# Nanobody mutations against a DUF2829 protein

The target is a DUF2829 domain-containing protein from Negativicutes.

Target sequence: MELKEGLLGFDTAIQLLKDDCKVTREKWVEQGKFIVYQKGYPKGIPCNKNTAEAWGLNEGDLFICNPYLQVRNEDGSHSMYSPSSDDVLAEDWCLYLTDDELAFNGLI

Starting nanobody binder, numbered sequentially along the chain: EVQLQASGGGFVQPGGSLRLSCAASGYTRSILVLGWFRQAPGKEREFVSAIQLYGSGTTYYADSVKGRFTISRDNSKNTVYLQMNSLRAEDTATYYCAPVAVSRSSRGRGLEDYWGQGTQVTVSS

The two are predicted to dock like this:
């Protein structure tokens, strides 16, 4: 059995995301761009002022959030990630790992 | 399933070089990142180097070995190498190769299941 060589597809990237890994594309690495899976808040999270105003709630009311994907953009901002067809068909998906994350060894 | 065998250790004088090998056998598709770790007697195990096994093969190094050690892979032989140059007495340790944890889910594998016997590196005059 040989070590896997080559590239990850989007199907594997999605499984890694659901397993709490950060994923990126090779072409995004120098931009610092990566995707995470936000598991959401099935029991709710206290809404902030902006959410309360948008929904006609009181600040602090619980707001149930479903899971979704987030992207960290090149400028450091975060937004909801919606994959393009190019992303879905891409084969350059890979793990986004920091040196600190590499310090972990089996116990975590 | 996966078995990892570290080899290539030995005795070397300060300033010398060694190349360690980590041969993988069994079902290796589940390994995304392979790492080298070391442990000296009476000390905790520490990270040395790692390589992603997909894509361009991004490499990672502990600060203490940057510039002296080089990790590489040969997928045709299912083997990862650690080239150790400019060796110092403080590099003396047993070296292990193991998968690097990339998930913290409760269903993630414990990396202890992959530790082999390791390979001894001794640097002394």
């Amino acid at each position: 059995m040989e070590l896997k060589e080559g590239l990850l597809g989007f199907d594997t990237a999605i499984q890694l995301l659901k397993d709490d890994c950060k994923v990126t594309r090779e072409k995004w690495v120098e931009q610092g761009k990566f995707i995470v899976y936000q598991k959401g808040y099935p029991k709710g999270i206290p809404c902030n002022k902006n959410t309360a105003e948008a929904w006609g709630l009181n600040e602090g009311d619980l707001f149930i959030c479903n899971p979704y994907l987030q992207v960290r953009n090149e400028d450091g901002s975060h937004s909801m990630y919606s994959p393009s067809s190019d992303d879905v068909l891409a084969e350059d998906w890979c793990l986004y790992l920091t040196d600190d994350e590499l310090a972990f060894n089996g116990l975590i | 399933e996966v078995q990892l065998q570290a080899s290539g250790g030995g005795f070397v004088q300060p300033g010398g070089s060694l190349r360690l090998s980590c041969a993988a056998s069994g079902y290796t598709r589940s390994i995304l990142v392979l790492g080298w770790f070391r442990q000296a007697p009476g000390k905790e195990r520490e990270f040395v180097s790692a390589i992603q096994l997909y894509g361009s093969g991004t490499t990672y190094y502990a600060d203490s070995v940057k510039g002296r050690f080089t990790i590489s892979r040969d997928n045709s032989k299912n083997t990862v190498y650690l080239q150790m140059n400019s060796l110092r007495a403080e590099d003396t340790a047993t070296y292990y190769c193991a998968p690097v944890a990339v998930s913290r889910s409760s269903r993630g594998r414990g990396l202890e299941d992959y530790w082999g016997q390791g390979t001894q590196v001794t640097v002394s005059s």

All structures and binding outcomes here are computed predictions, not measurements.

## The CDR loops and the target's D19 region

Does S56->E with S103->D weaken or strengthen binding relative to the starting design, our initial reference?

Prediction: It weakens binding. Binder S56 in CDR2 grazes target E26, and binder S103 in CDR3 hydrogen-bonds to the backbone of target D19. Each mutation puts an acid near an acid, so repulsion is plausible, though the candidate cannot be reliably placed on the target.

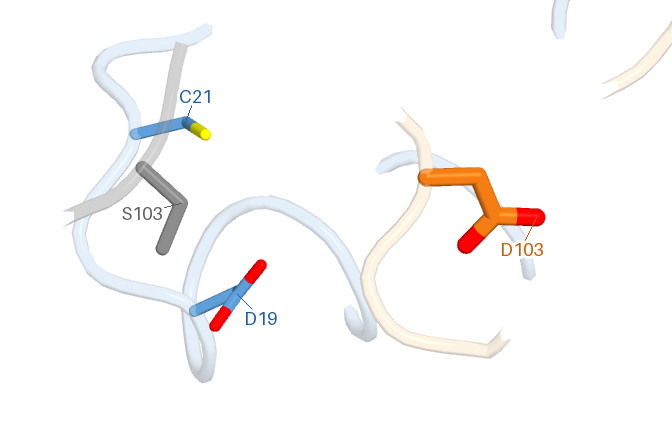
S103->D is overlaid on the earlier pose near target D19 and C21, with the old side chain gray, the new one orange and target residues blue. In every panel, a dashed line is a polar contact in that particular model; only those that persist from model to model count as bonds in the text.

Does G55->M with R104->K improve binding, or is it a liability?

Prediction: It's a liability. Binder G55 in CDR2 makes a backbone hydrogen bond with target G6, while binder R104 in CDR3 rests against target F104. Methionine may crowd that close approach, and lysine lacks arginine's flat, stackable tip. The new contacts are uncertain.

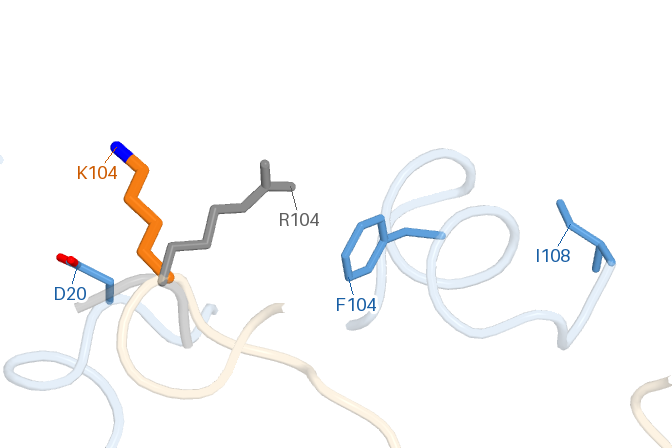
R104->K is shown with target D20, F104 and I108.

Suppose someone swaps in S103->D and R104->Y. Is that an upgrade for binding?

Prediction: No, a downgrade. CDR3 gains a negative charge near target D19 and loses a positive one next door, which probably suits this acidic patch poorly. No dependable pose emerges to check this.

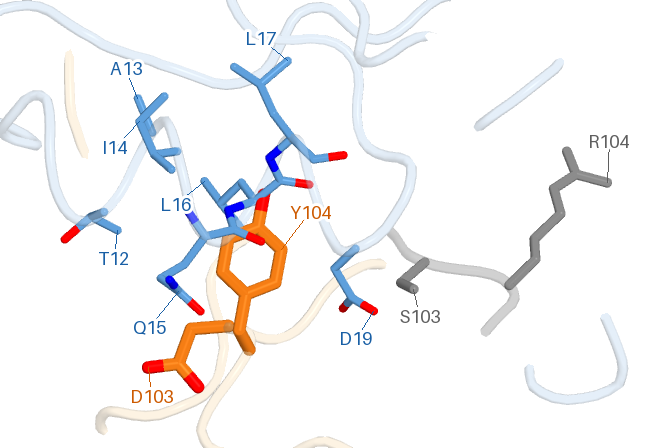
R104->Y and S103->D are overlaid on the earlier pose near target T12, L16 and D19.

Would the candidate with L34->M and S56->G bind less well than the reference?

Prediction: No, about as well. Binder L34 in CDR1 has no consistent target contact and S56 only brushes target E26, so there may be little to lose. The candidate's pose is uncertain, and it is not kept.

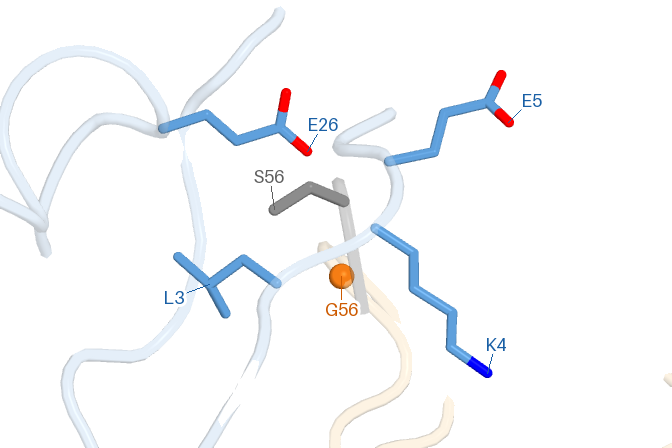
S56->G is shown with target L3, K4, E5 and E26.

Do Y27->F and S103->E leave binding better or worse?

Prediction: Worse. Binder Y27 in CDR1 lies against target M1, and phenylalanine keeps its ring. Glutamate again brings an acid toward target D19. That recurring feature makes it the likelier cause, but it is never tested alone and this pose is unresolved.

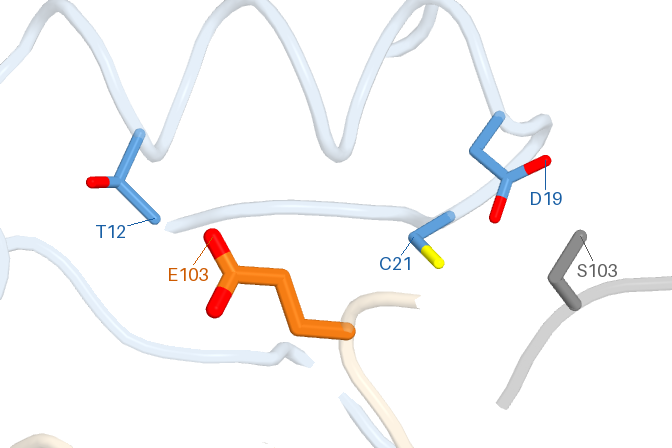
S103->E is overlaid on the earlier pose near target T12, D19 and C21.

With R29->G and S103->H, does the binder become less sticky toward the target?

Prediction: No, it becomes stickier, and this candidate is the new reference. Binder position 29 in CDR1 loses its faint contact with target M1. H103 trades serine's hydrogen bond for contact with target D19 and C21, plausibly because its ring adds surface without negative charge. The pose also shifts, bringing binder F37 against target G106 and binder R73 against target L3. Neither mutation can take sole credit.

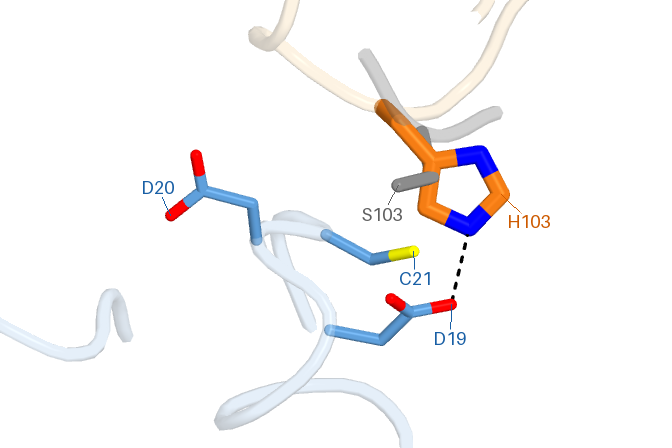
S103->H is shown with target D19, D20 and C21.

## CDR2, CDR3 and the target's leucines

Does A50->G with L53->W weaken or strengthen binding?

Prediction: It weakens binding greatly. In CDR2, binder A50 touches target L102, while L53 nestles against target M1 and L3 and makes a backbone hydrogen bond with target K4. Glycine removes a methyl group, and tryptophan may be too bulky for that backbone pairing. Without a trustworthy pose, both explanations are tentative.

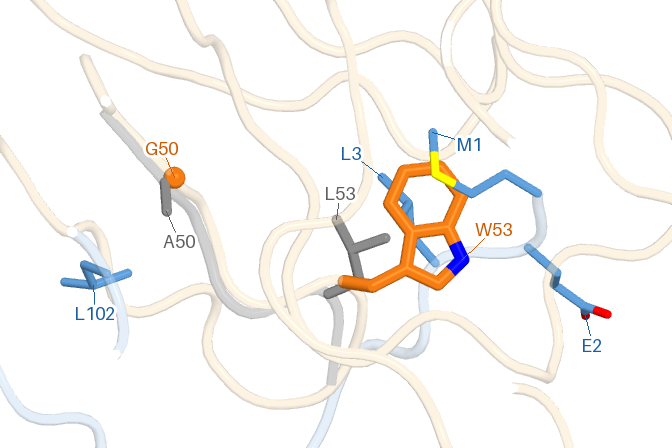
L53->W and A50->G are overlaid on the earlier pose near target M1, L3 and L102.

Does Q52->N with R104->Y improve binding, or is it a liability?

Prediction: It's a large liability. Binder Q52 in CDR2 touches target L95 and hydrogen-bonds to its backbone, which the shorter asparagine may not reach. In the current reference, binder R104 forms a salt bridge and hydrogen bonds with target D20. Tyrosine cannot supply that charge. The candidate's own contacts are uncertain.

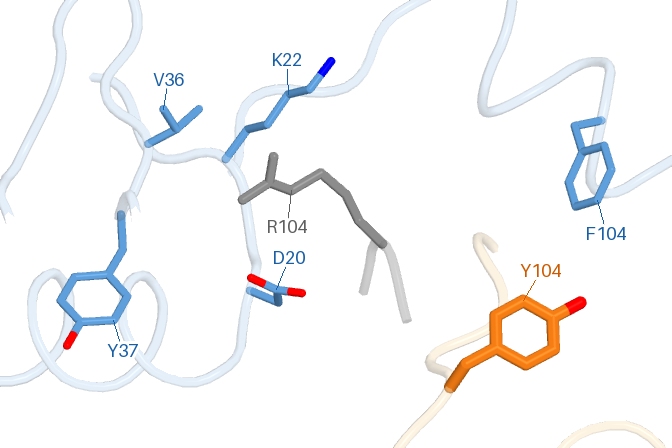
R104->Y is overlaid on the earlier pose near target D20, V36, Y37 and F104.

Would swapping in V100->I be an upgrade?

Prediction: No, a steep downgrade. Binder V100 in CDR3 sits against target L102. Isoleucine adds just one carbon and is the only change, which suggests very little spare room, although no reliable pose confirms a clash.

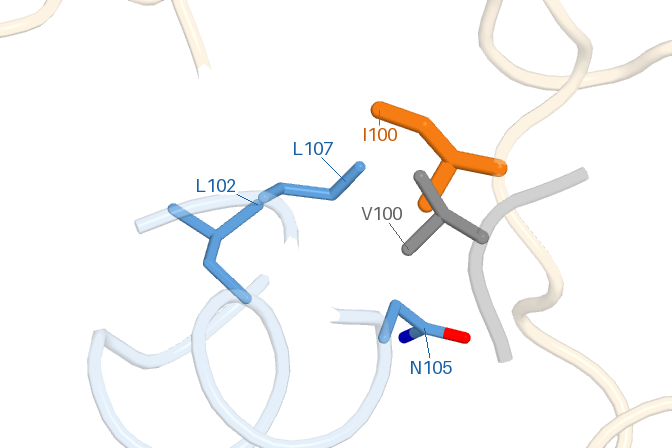
V100->I is shown with target L102, N105 and L107.

Would the T58->L candidate bind less well than the reference?

Prediction: No, it binds better and becomes the reference. Binder T58 in CDR2 has no lasting contact, whereas leucine reaches target C94. A longer nonpolar side chain seems to suit this strand surface, even though binder R73 loses target L3 and binder V102 loses target L97.

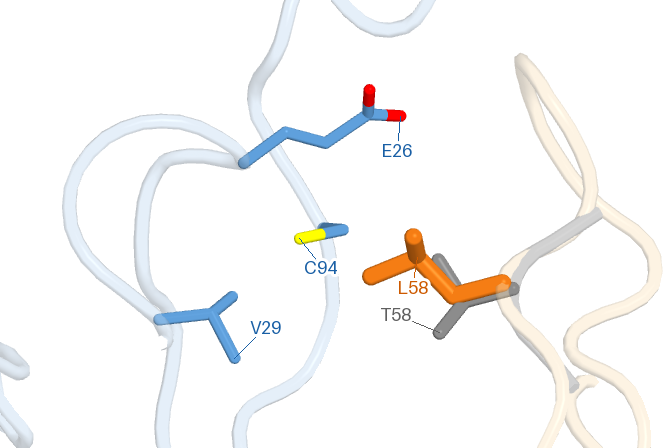
T58->L is shown with target E26, V29 and C94.

Does G110->A leave binding better or worse?

Prediction: Better, so it is carried forward. Neither residue at this CDR3 position makes steady contact with the target, though binder K66 newly meets target D99. Alanine might stiffen the loop, but the local contacts do not explain the gain.

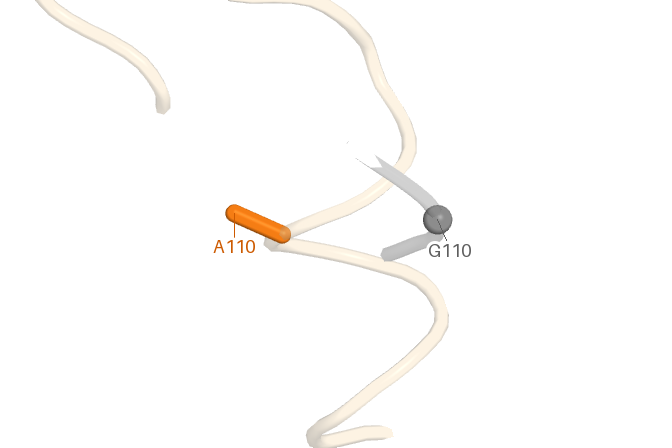
G110->A is shown with the old binder overlaid on the new pose and no target residue close enough to draw.

With G29->V and A50->L, does the binder become less sticky?

Prediction: Yes, much less sticky. Binder V29 gains a backbone hydrogen bond with target E2, and L50 presses on target L102, which alanine now only skims. Other contacts form, including binder V100 with target L107. However, binder T28 loses target M1, binder F47 loses target A103, and binder Y61 loses its backbone hydrogen bond to target D99. The added bulk may unseat the binder, so new contacts need not mean a better fit.

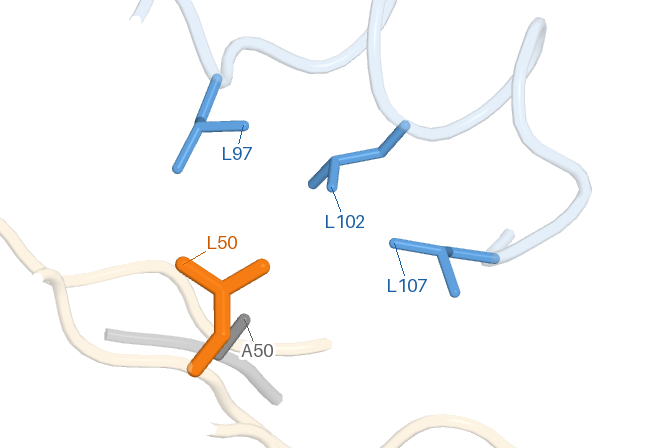
A50->L is shown with target L97, L102 and L107.

## The target's N-terminal loop and C-terminal tail

Does Y54->L with S56->T weaken or strengthen binding?

Prediction: It strengthens binding, and both mutations join the reference. In CDR2, binder Y54 touches target G6 and L8, while leucine gathers target L8, L16 and L95 into a nonpolar cluster. Binder T56 keeps a hydrogen bond to target E26, and its backbone now bonds with target G6 instead of E26. Binder G55 adds a backbone bond with target K4. Binder N78 loses its bond to target L3, but binder D63 no longer lies close to the like-charged target D100. The pair appears to seat CDR2 more snugly.

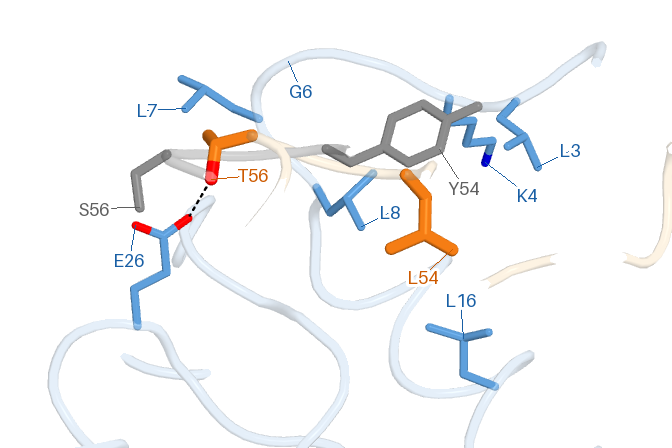
Y54->L and S56->T are shown with target K4, G6, L8, L16 and E26.

Does G29->R with S30->N improve binding, or is it a liability?

Prediction: Neither; it's neutral, and the reference stands. These CDR1 positions make no sustained target contact before or after. Restoring arginine at so little cost hints that H103 matters more than G29 in their earlier joint gain.

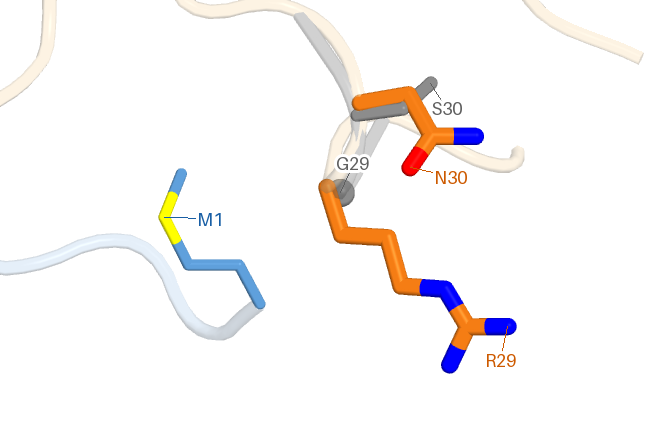
G29->R and S30->N are shown with target M1.

Suppose someone swaps in L34->Y and G108->K. Is that an upgrade?

Prediction: No, more of a wash, so neither is kept. Binder position 34 still makes no steady contact. In CDR3, G108 grazes target L102 and N105, while lysine reaches target I108. Binder R73 gains a salt bridge with target E5, but binder L54 exchanges target L8 and L95 for K4. The gains and losses may cancel.

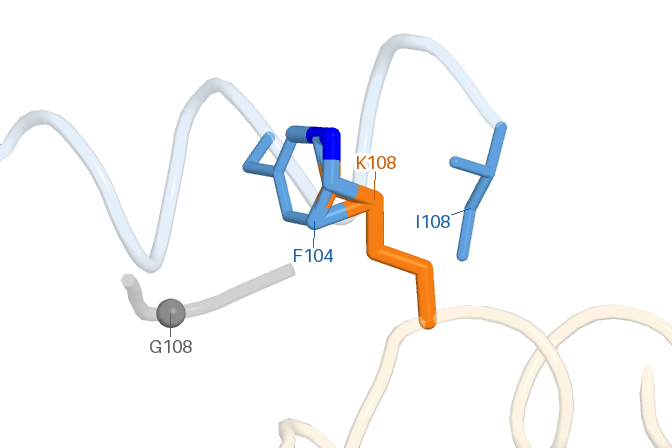
G108->K is shown near target F104 and I108, with the old binder overlaid on the new pose.

Would the candidate with L54->V and G108->K bind less well than the reference?

Prediction: Yes, less well. Binder V54 keeps target L8 and L95 and picks up K4, but loses L16. Binder K108 finds no steady partner, while binder F37 gains target L107. Since K108 is tolerated in the previous pair, valine's shorter reach is the likelier cause.

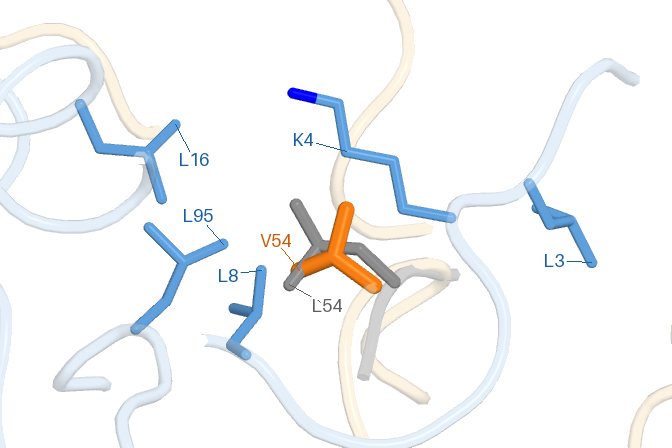
L54->V is shown with target L3, K4, L8, L16 and L95.

## What this target wants from a binder

The best design carries R29->G, Y54->L, S56->T, T58->L, S103->H and G110->A. It is predicted to bind far better than the start, with moderate confidence in the modelled interface.

Final sequence: EVQLQASGGGFVQPGGSLRLSCAASGYTGSILVLGWFRQAPGKEREFVSAIQLLGTGLTYYADSVKGRFTISRDNSKNTVYLQMNSLRAEDTATYYCAPVAVHRSSRGRALEDYWGQGTQVTVSS

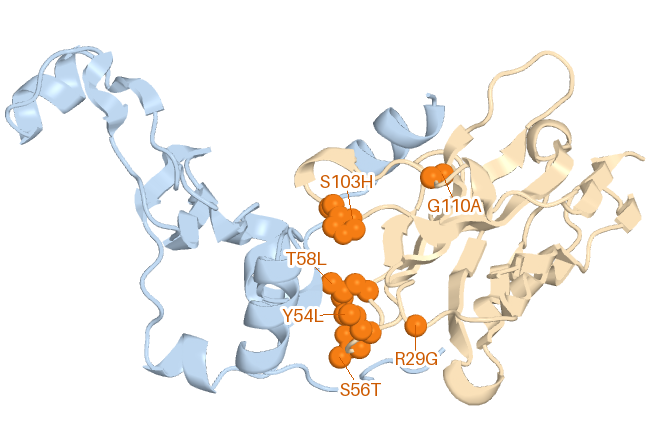
The final complex shows the target in pale blue, the binder in pale orange and the side chains that differ from the start as orange spheres.

The predictions favor medium-sized nonpolar side chains in CDR2: binder L53 against target L3, L54 among target L8, L16 and L95, and L58 beside target C94. Binder G55 and T56 pair backbones with the target's N-terminal loop, while T56 also bonds to target E26 and Q52 to the backbone of target L95.

At the target's acidic D19 and D20, the predictions favor binder H103 and a positively charged R104. Around target L102, they favor keeping compact A50 and V100, alongside the framework aromatics F47 and Y60. Binder Y61 and K66 engage target D99.

The clearest thing to avoid is extra bulk at binder position 100, where isoleucine alone carries a large predicted cost. Paired mutations also caution against acids at 56 or 103, replacing R104 or G55, shortening Q52 or L54, enlarging L53, and resizing A50. Binder positions 30 and 34 appear tolerant, and A110 is favored despite having no steady target contact.